The target was the MGS-like domain of the carbamoyl phosphate synthase large chain from Methanosarcina barkeri.

Target sequence: NVLPLTGKVFLSIRNADKTELVDVAKKLQAAGLELMGTEGTVNYLAQHGVFMDVVKKVHDGSPNVIDMMRRDEVNLIINTPTSKQSRRDGSRIRRAAVDFKVPYITTMQAAIAAAAAIETMKKGEELTIKSINEYHKEMEEE

Starting minibinder: DLERVLRSGLRQLRRFPLFRRHMAAGVRIVSARVSPNPDEPGTYALRVDYSNGLATILIFRPDPND

Structure prediction before any mutation:
């Protein structure tokens, strides 16, 4: 599955993984991706200066991440299960992600790797644009 | 007072791209409220609910000039 360079990322992260979450979220936002998450994840990130939309948990109703996938408003899902109930939600989300062809990540280590990959790819894009602009500027003798 | 705190939070929220994107899309605020943040004294949590069913949570320190 191809990681998105644009669009929206859903985050729902268990407490044990939140130590590393802030850096991941910041890298994704710096790359131009919009974020959303469940309330616990969003509240944790807000305490660290990272702000995003709150989406309901699947078992709490609509709109939830499955609704957002259906609306083509989610391009990457990072969901690390926390409890028996969130495991059940996670199974529903995974099935929906397959159906809607949205990349689905379930570990913080994979999330760290994905954020780093996206950051690297966006830096390559930026350098290419800068080089083209510098070339055009050099061709104009003004 | 909490009314002043709320105004400060809403003013700060306007600076964020996610809020500007909601407004540009015609999404409206349907409720807004603040509460003290127990994790860090002197800060507050602003919760804004939108017409599209989404919400924003902002942790902020009120501007003393508000």
């Amino acid at each position: 599955n191809v990681l998105p360079l644009t669009g929206k990322v859903f985050l729902s992260i268990r407490n044990a993984d939140k130590t590393e979450l802030v850096d991941v979220a910041k890298k994704l936002q710096a790359a131009g991706l919009e974020l959303m998450g469940t309330e616990g994840t969003v509240n944790y990130l807000a305490q660290h200066g990272v702000f995003m939309d709150v989406v309901k948990k699947v078992h709490d109703g609509s709109p939830n991440v499955i609704d957002m996938m259906r609306r083509d408003e989610v391009n990457l899902i990072i969901n690390t299960p926390t409890s028996k109930q969130s495991r059940r939600d996670g199974s529903r989300i995974r099935r929906a992600a397959v159906d809607f062809k949205v990349p689905y990540i379930t570990t913080m280590q994979a999330a760290i790797a994905a954020a780093a990959a996206i950051e690297t790819m966006k830096k390559g894009e930026e350098l290419t644009i800068k080089s083209i602009n510098e070339y055009h500027k050099e061709m104009e003798e003004e | 007072d909490l009314e002043r705190v709320l105004r400060s939070g809403l003013r700060q929220l306007r600076r964020f791209p996610l809020f500007r994107r909601h407004m540009a899309a015609g999404v409206r605020i349907v409720s807004a409220r603040v509460s003290p943040n127990p994790d860090e004294p002197g800060t507050y949590a602003l919760r804004v609910d939108y017409s599209n069913g989404l919400a924003t949570i902002l942790i902020f320190r009120p501007d003393p000039n508000d």

All structures and outcomes here were computed predictions, with no experimental confirmation.

## Variant 1: E40→K

The predicted result for E40→K was an improvement. In a binder loop, E40 had made no lasting contact with the target, whereas the lysine hydrogen-bonded to the backbone of target Q47. Lysine can donate a hydrogen bond to a backbone carbonyl and glutamate cannot, which probably explained the gain. This variant became the incumbent.

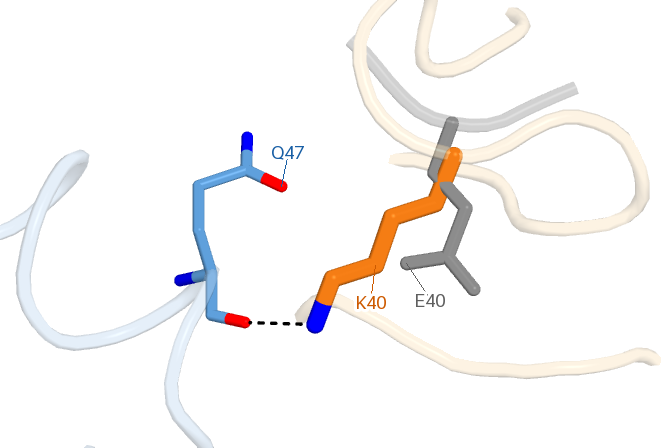
E40→K beside target Q47, with the old side chain gray, the new one orange and the target blue. Only one of the repeated predictions is pictured each time, with dashes for its possible hydrogen bonds; only those that persist from model to model count as bonds in the text.

## Variant 2: F16→E + L54→F

With F16→E + L54→F, the modelled grip on the target tightened. On the binder's third strand, L54 had touched only target V55, while F54 also reached D53, P63 and M68. Binder loop residue 16 stayed against target F51, which binder L13 and T56 now joined, and binder L18 gained target D53. The broader packing may have helped, but neither edit was tested alone. Both were carried forward.

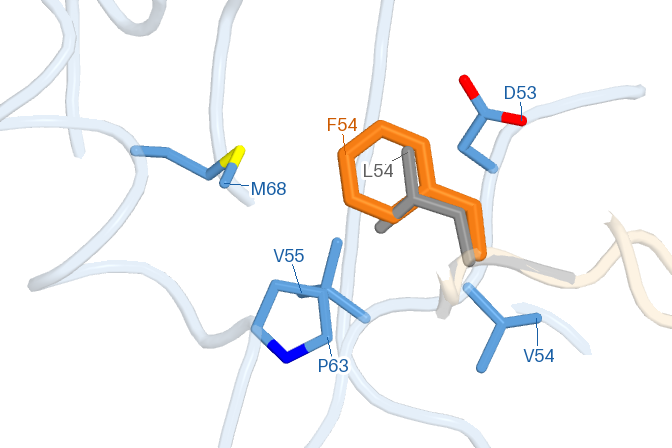
L54→F with target D53, V54, V55, P63 and M68.

## Variant 3: D39→K + T56→N

Relative to the incumbent, D39→K + T56→N reduced predicted binding. Binder loop residue 39 still rested on target Q47. On the third strand, N56 kept threonine's contact with target F51 and added hydrogen bonds to target D53 and the M52 backbone. Those bonds may not have repaid the cost of taking an amide out of water, though the charge reversal at 39 could also have mattered. Neither edit was kept.

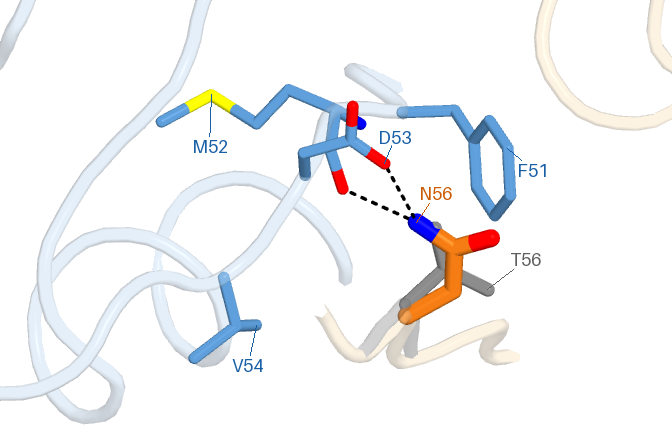
T56→N with target F51, M52, D53 and V54.

## Variant 4: V30→A + T56→N

The V30→A + T56→N variant showed greatly reduced binding in the model. Binder N56 again touched target F51 and formed the same hydrogen bonds. Position 30, on the binder's first strand, had no stable target contact with either side chain, so any effect there was presumably indirect, perhaps through the fold. The incumbent stood.

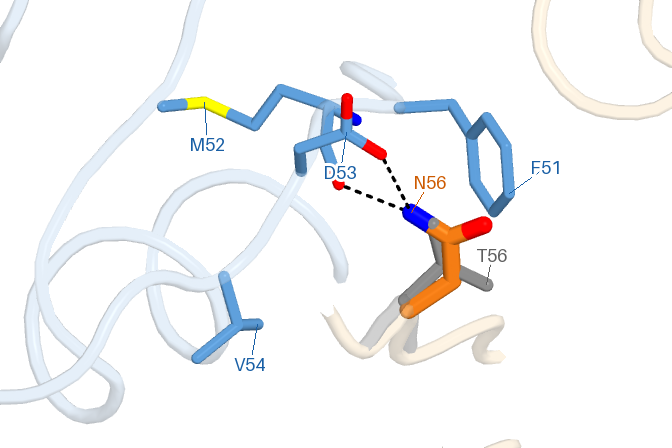
T56→N alongside target residues F51 to V54.

## Variant 5: T56→N

For T56→N alone, expected binding was far weaker than the incumbent's. Binder T56 had lain against target F51, but this variant could not be placed reliably on the target. Asparagine was thus sufficient for a loss, possibly because β-branched threonine supports a strand better. The edit was dropped.

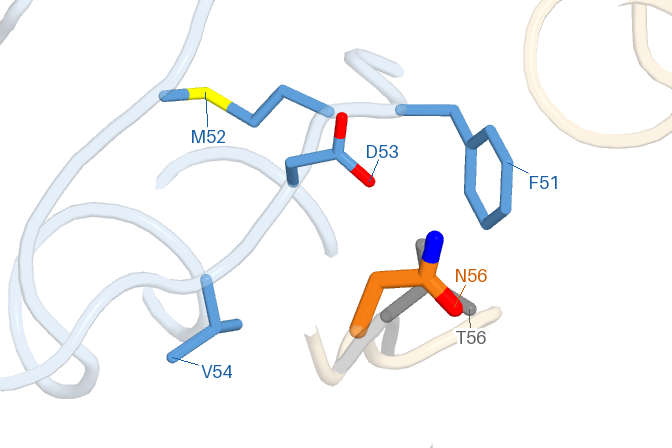
T56→N laid onto the incumbent's pose, with target F51 to V54.

## Variant 6: P17→A

The prediction for P17→A was a large setback. Neither residue made a persistent target contact from this position in the binder's second helix, although binder D39 lost its contact with target Q47. The contacts explained little here; proline's rigidity may have set the local backbone shape. P17 stayed.

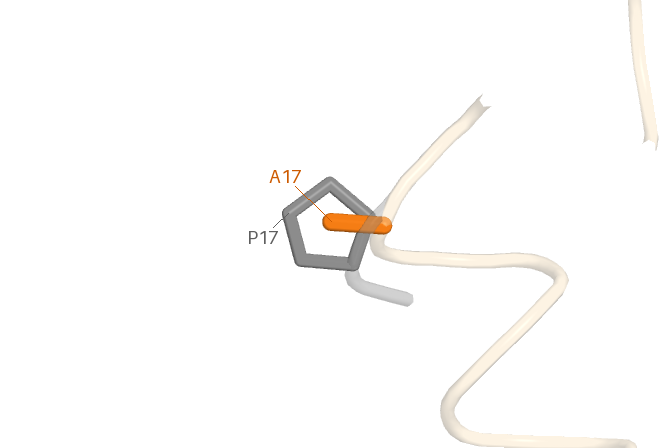
P17→A, with no target residue near enough to draw.

## Variant 7: I57→Y + L58→A

With I57→Y + L58→A, the computed grip loosened sharply. On the binder's third strand, I57 had sat against target N43 and V54, and L58 against target F51. No trustworthy arrangement emerged for the variant. Tyrosine may have crowded its site, or alanine may have removed needed nonpolar surface. Both edits were discarded.

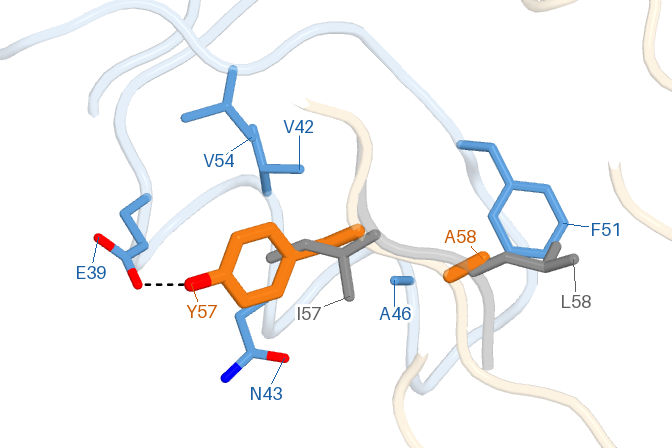
I57→Y + L58→A with target E39, V42, N43, A46, F51 and V54.

## Variant 8: T56→L

Compared with the incumbent, T56→L greatly reduced modelled binding. The leucine gave up threonine's contact with target F51 and only grazed target M52 and V54. Binder L13, E16 and L18 also lost F51, while binder H22 gained packing against target D53. The larger side chain seemed to disrupt the cluster around F51, so T56 was retained.

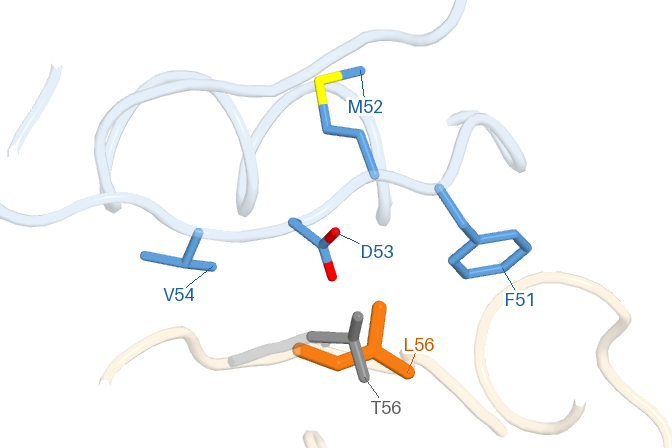
T56→L with target F51, M52, D53 and V54.

## Variant 9: L13→V

The L13→V variant showed much lower predicted binding. From the binder's first helix, valine still touched target F51 as leucine had, so the contacts did not account for the loss. Valine is shorter and less suited to helices, and either property could have contributed. L13 stayed.

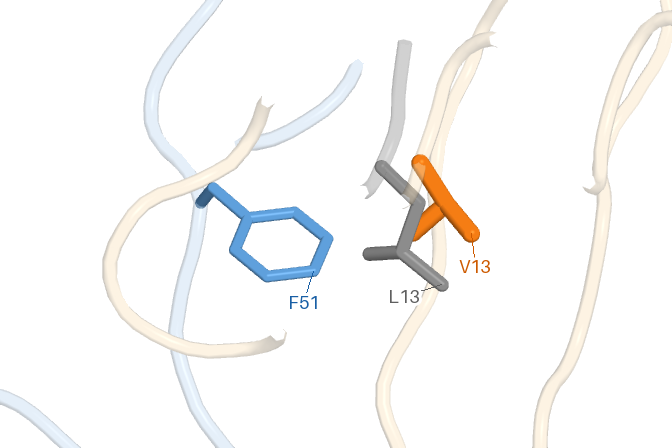
L13→V beside target F51.

## Variant 10: P41→E + F54→L

For P41→E + F54→L, binding was expected to be stronger than the incumbent's. The restored binder L54 touched target D53, V55 and M68, giving up only P63. Binder loop position 41 had no regular target contact before or after. The contacts left the gain unexplained and neither edit could claim it alone, but an aromatic ring at 54 appeared dispensable. This variant became the incumbent.

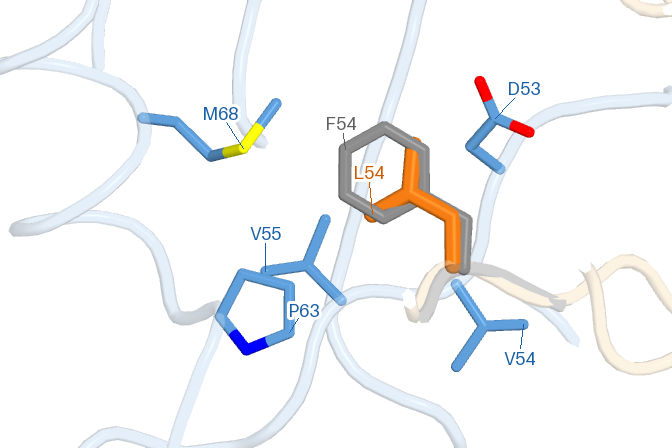
F54→L with target D53, V54, V55, P63 and M68.

## Variant 11: L18→F + A55→V

The computed outcome for L18→F + A55→V was a major setback. L18, in the binder's second helix, had covered target F51, M52 and D53. A55, on its third strand, had nestled against target V54 and shared a backbone hydrogen bond with it. The variant's placement was uncertain, perhaps because one or both sites lacked room for extra bulk. Neither edit was kept.

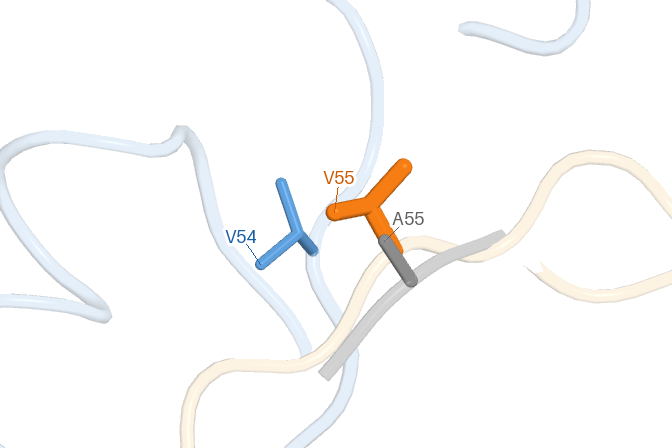
A55→V laid onto the incumbent's pose, beside target V54.

## Variant 12: L13→R + N37→S

With L13→R + N37→S, the predicted grip became far looser. Binder L13 had leaned on target F51, and binder loop residue N37 had hydrogen-bonded to target Q47. The new contacts could not be assigned with confidence. Arginine may have brought charge into a largely nonpolar cluster, and serine may have been too short to reach Q47. The incumbent stood.

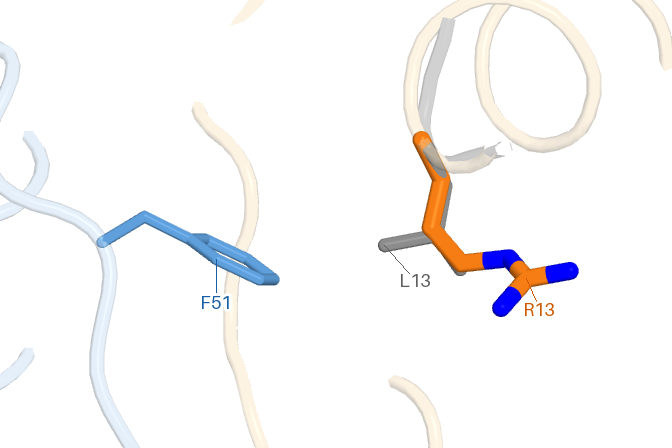
L13→R laid onto the incumbent's pose, beside target F51.

## Variant 13: E16→D + F19→I

Against the incumbent, E16→D + F19→I cut predicted binding severely. Binder E16 had packed against target F51, which F19 in the binder's second helix had only brushed. The variant yielded no dependable pose. Aspartate's shorter reach or altered packing within the binder could have been responsible. Both edits were dropped.

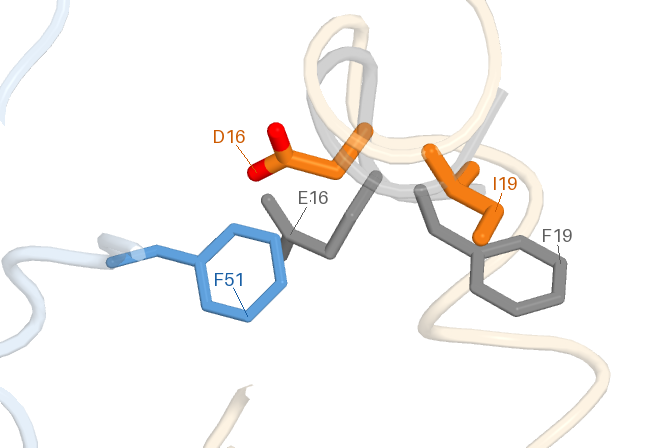
E16→D + F19→I near target F51.

## Variant 14: E16→N + L58→M

The E16→N + L58→M variant showed much weaker computed binding. Binder N16 only skimmed target F51, and M58 lost the hold leucine had on it. Binder L13 also lost F51, while binder L18 and R21 stopped packing against target D53 and E34, respectively. A poorer fit around F51 seemed to spread to neighbouring contacts. Neither edit was carried forward.

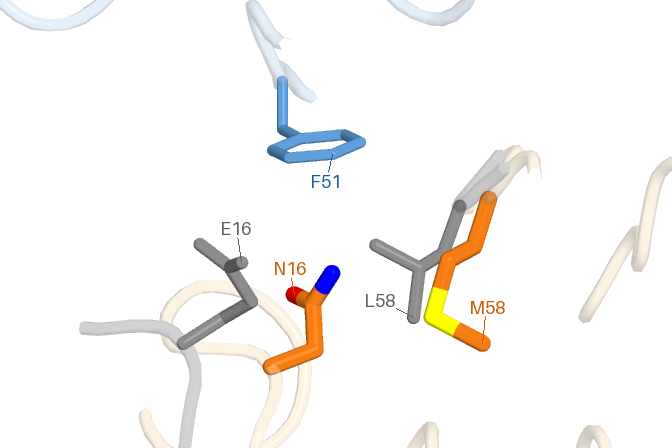
E16→N + L58→M near target F51.

## Variant 15: T56→W + L58→F

For T56→W + L58→F, expected binding fell far below the incumbent's. Both new rings touched target F51, W56 hydrogen-bonded to the target M52 backbone, and binder I57 gained target E39. However, binder L13 and L18 lost F51, and binder R21 no longer packed against target E34. The bulkier strand may have pushed the helices away from the target. The pair was discarded.

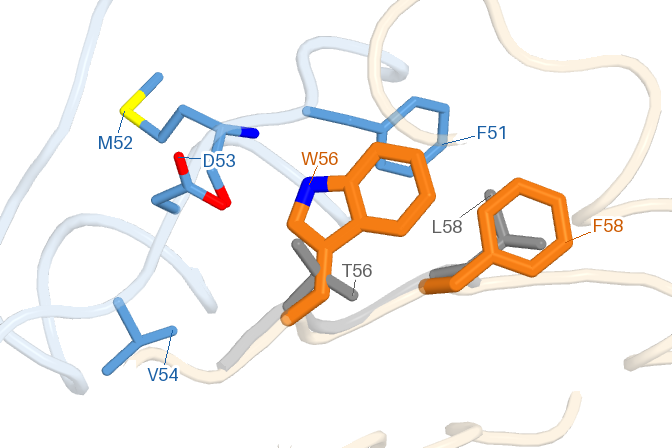
T56→W + L58→F with target F51, M52, D53 and V54.

## Variant 16: I57→G

The modelled result for I57→G was a large setback. Binder I57 had filled space against target N43 and V54, and the glycine variant had no reliable placement. Losing the side chain probably removed that packing and made the strand more flexible. I57 was retained.

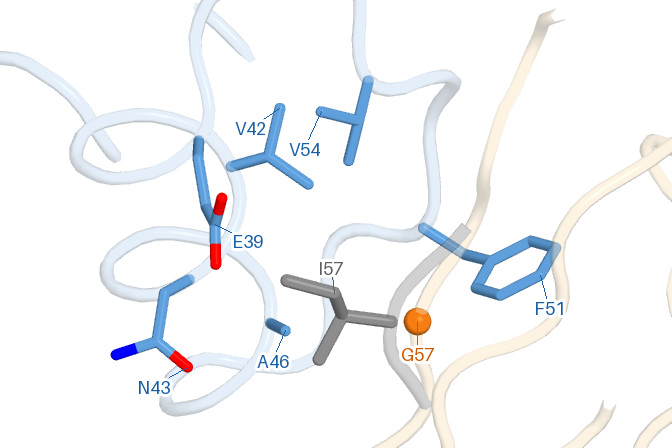
I57→G laid onto the incumbent's pose, with target E39, V42, N43, A46, F51 and V54.

## What the predictions favored

Variant 10 was the best overall, with far better predicted binding than the start. Its net edits were F16→E + E40→K + P41→E.

Final sequence: DLERVLRSGLRQLRREPLFRRHMAAGVRIVSARVSPNPDKEGTYALRVDYSNGLATILIFRPDPND

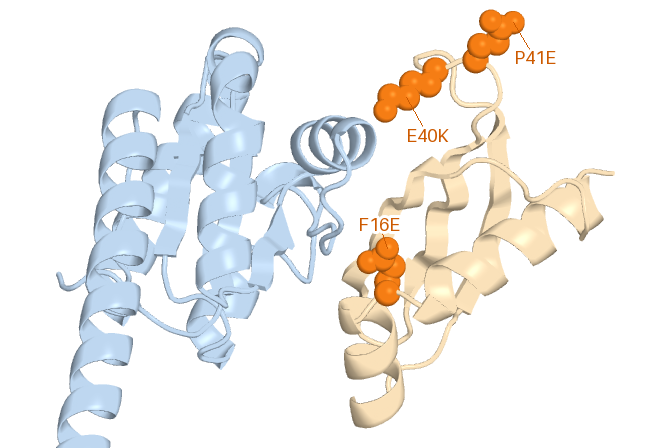
The final complex, with the target pale blue, the binder pale orange and the side chains changed from the start as orange spheres.

The predictions favored a close fit around target F51, supplied by binder L13, E16, L18, T56 and L58. Leucine suited positions 13, 18 and 58, and threonine at 56 beat both asparagine and leucine. Along the binder's third strand, small A55 paired with the backbone of target V54. Aliphatic side chains flanked it, with L54 on target D53, V55 and M68, I57 on target N43 and V54, and I59 on target A46 and Q47.

Polar contacts completed the interface. Binder R21 and R47 formed salt bridges with target E34 and E39, respectively, binder H22 hydrogen-bonded to target D53, and binder N37, D39 and K40 gathered at target Q47. Of these, only the lysine was tested alone.

The predictions also favored keeping binder P17 and avoiding valine at 13 or glycine at 57. Paired edits argued, less directly, against extra bulk at 18 and 55 to 58, charge at 13 and shorter side chains at 16. Preserving the packing around target F51 appeared to matter more than adding hydrogen bonds beside it.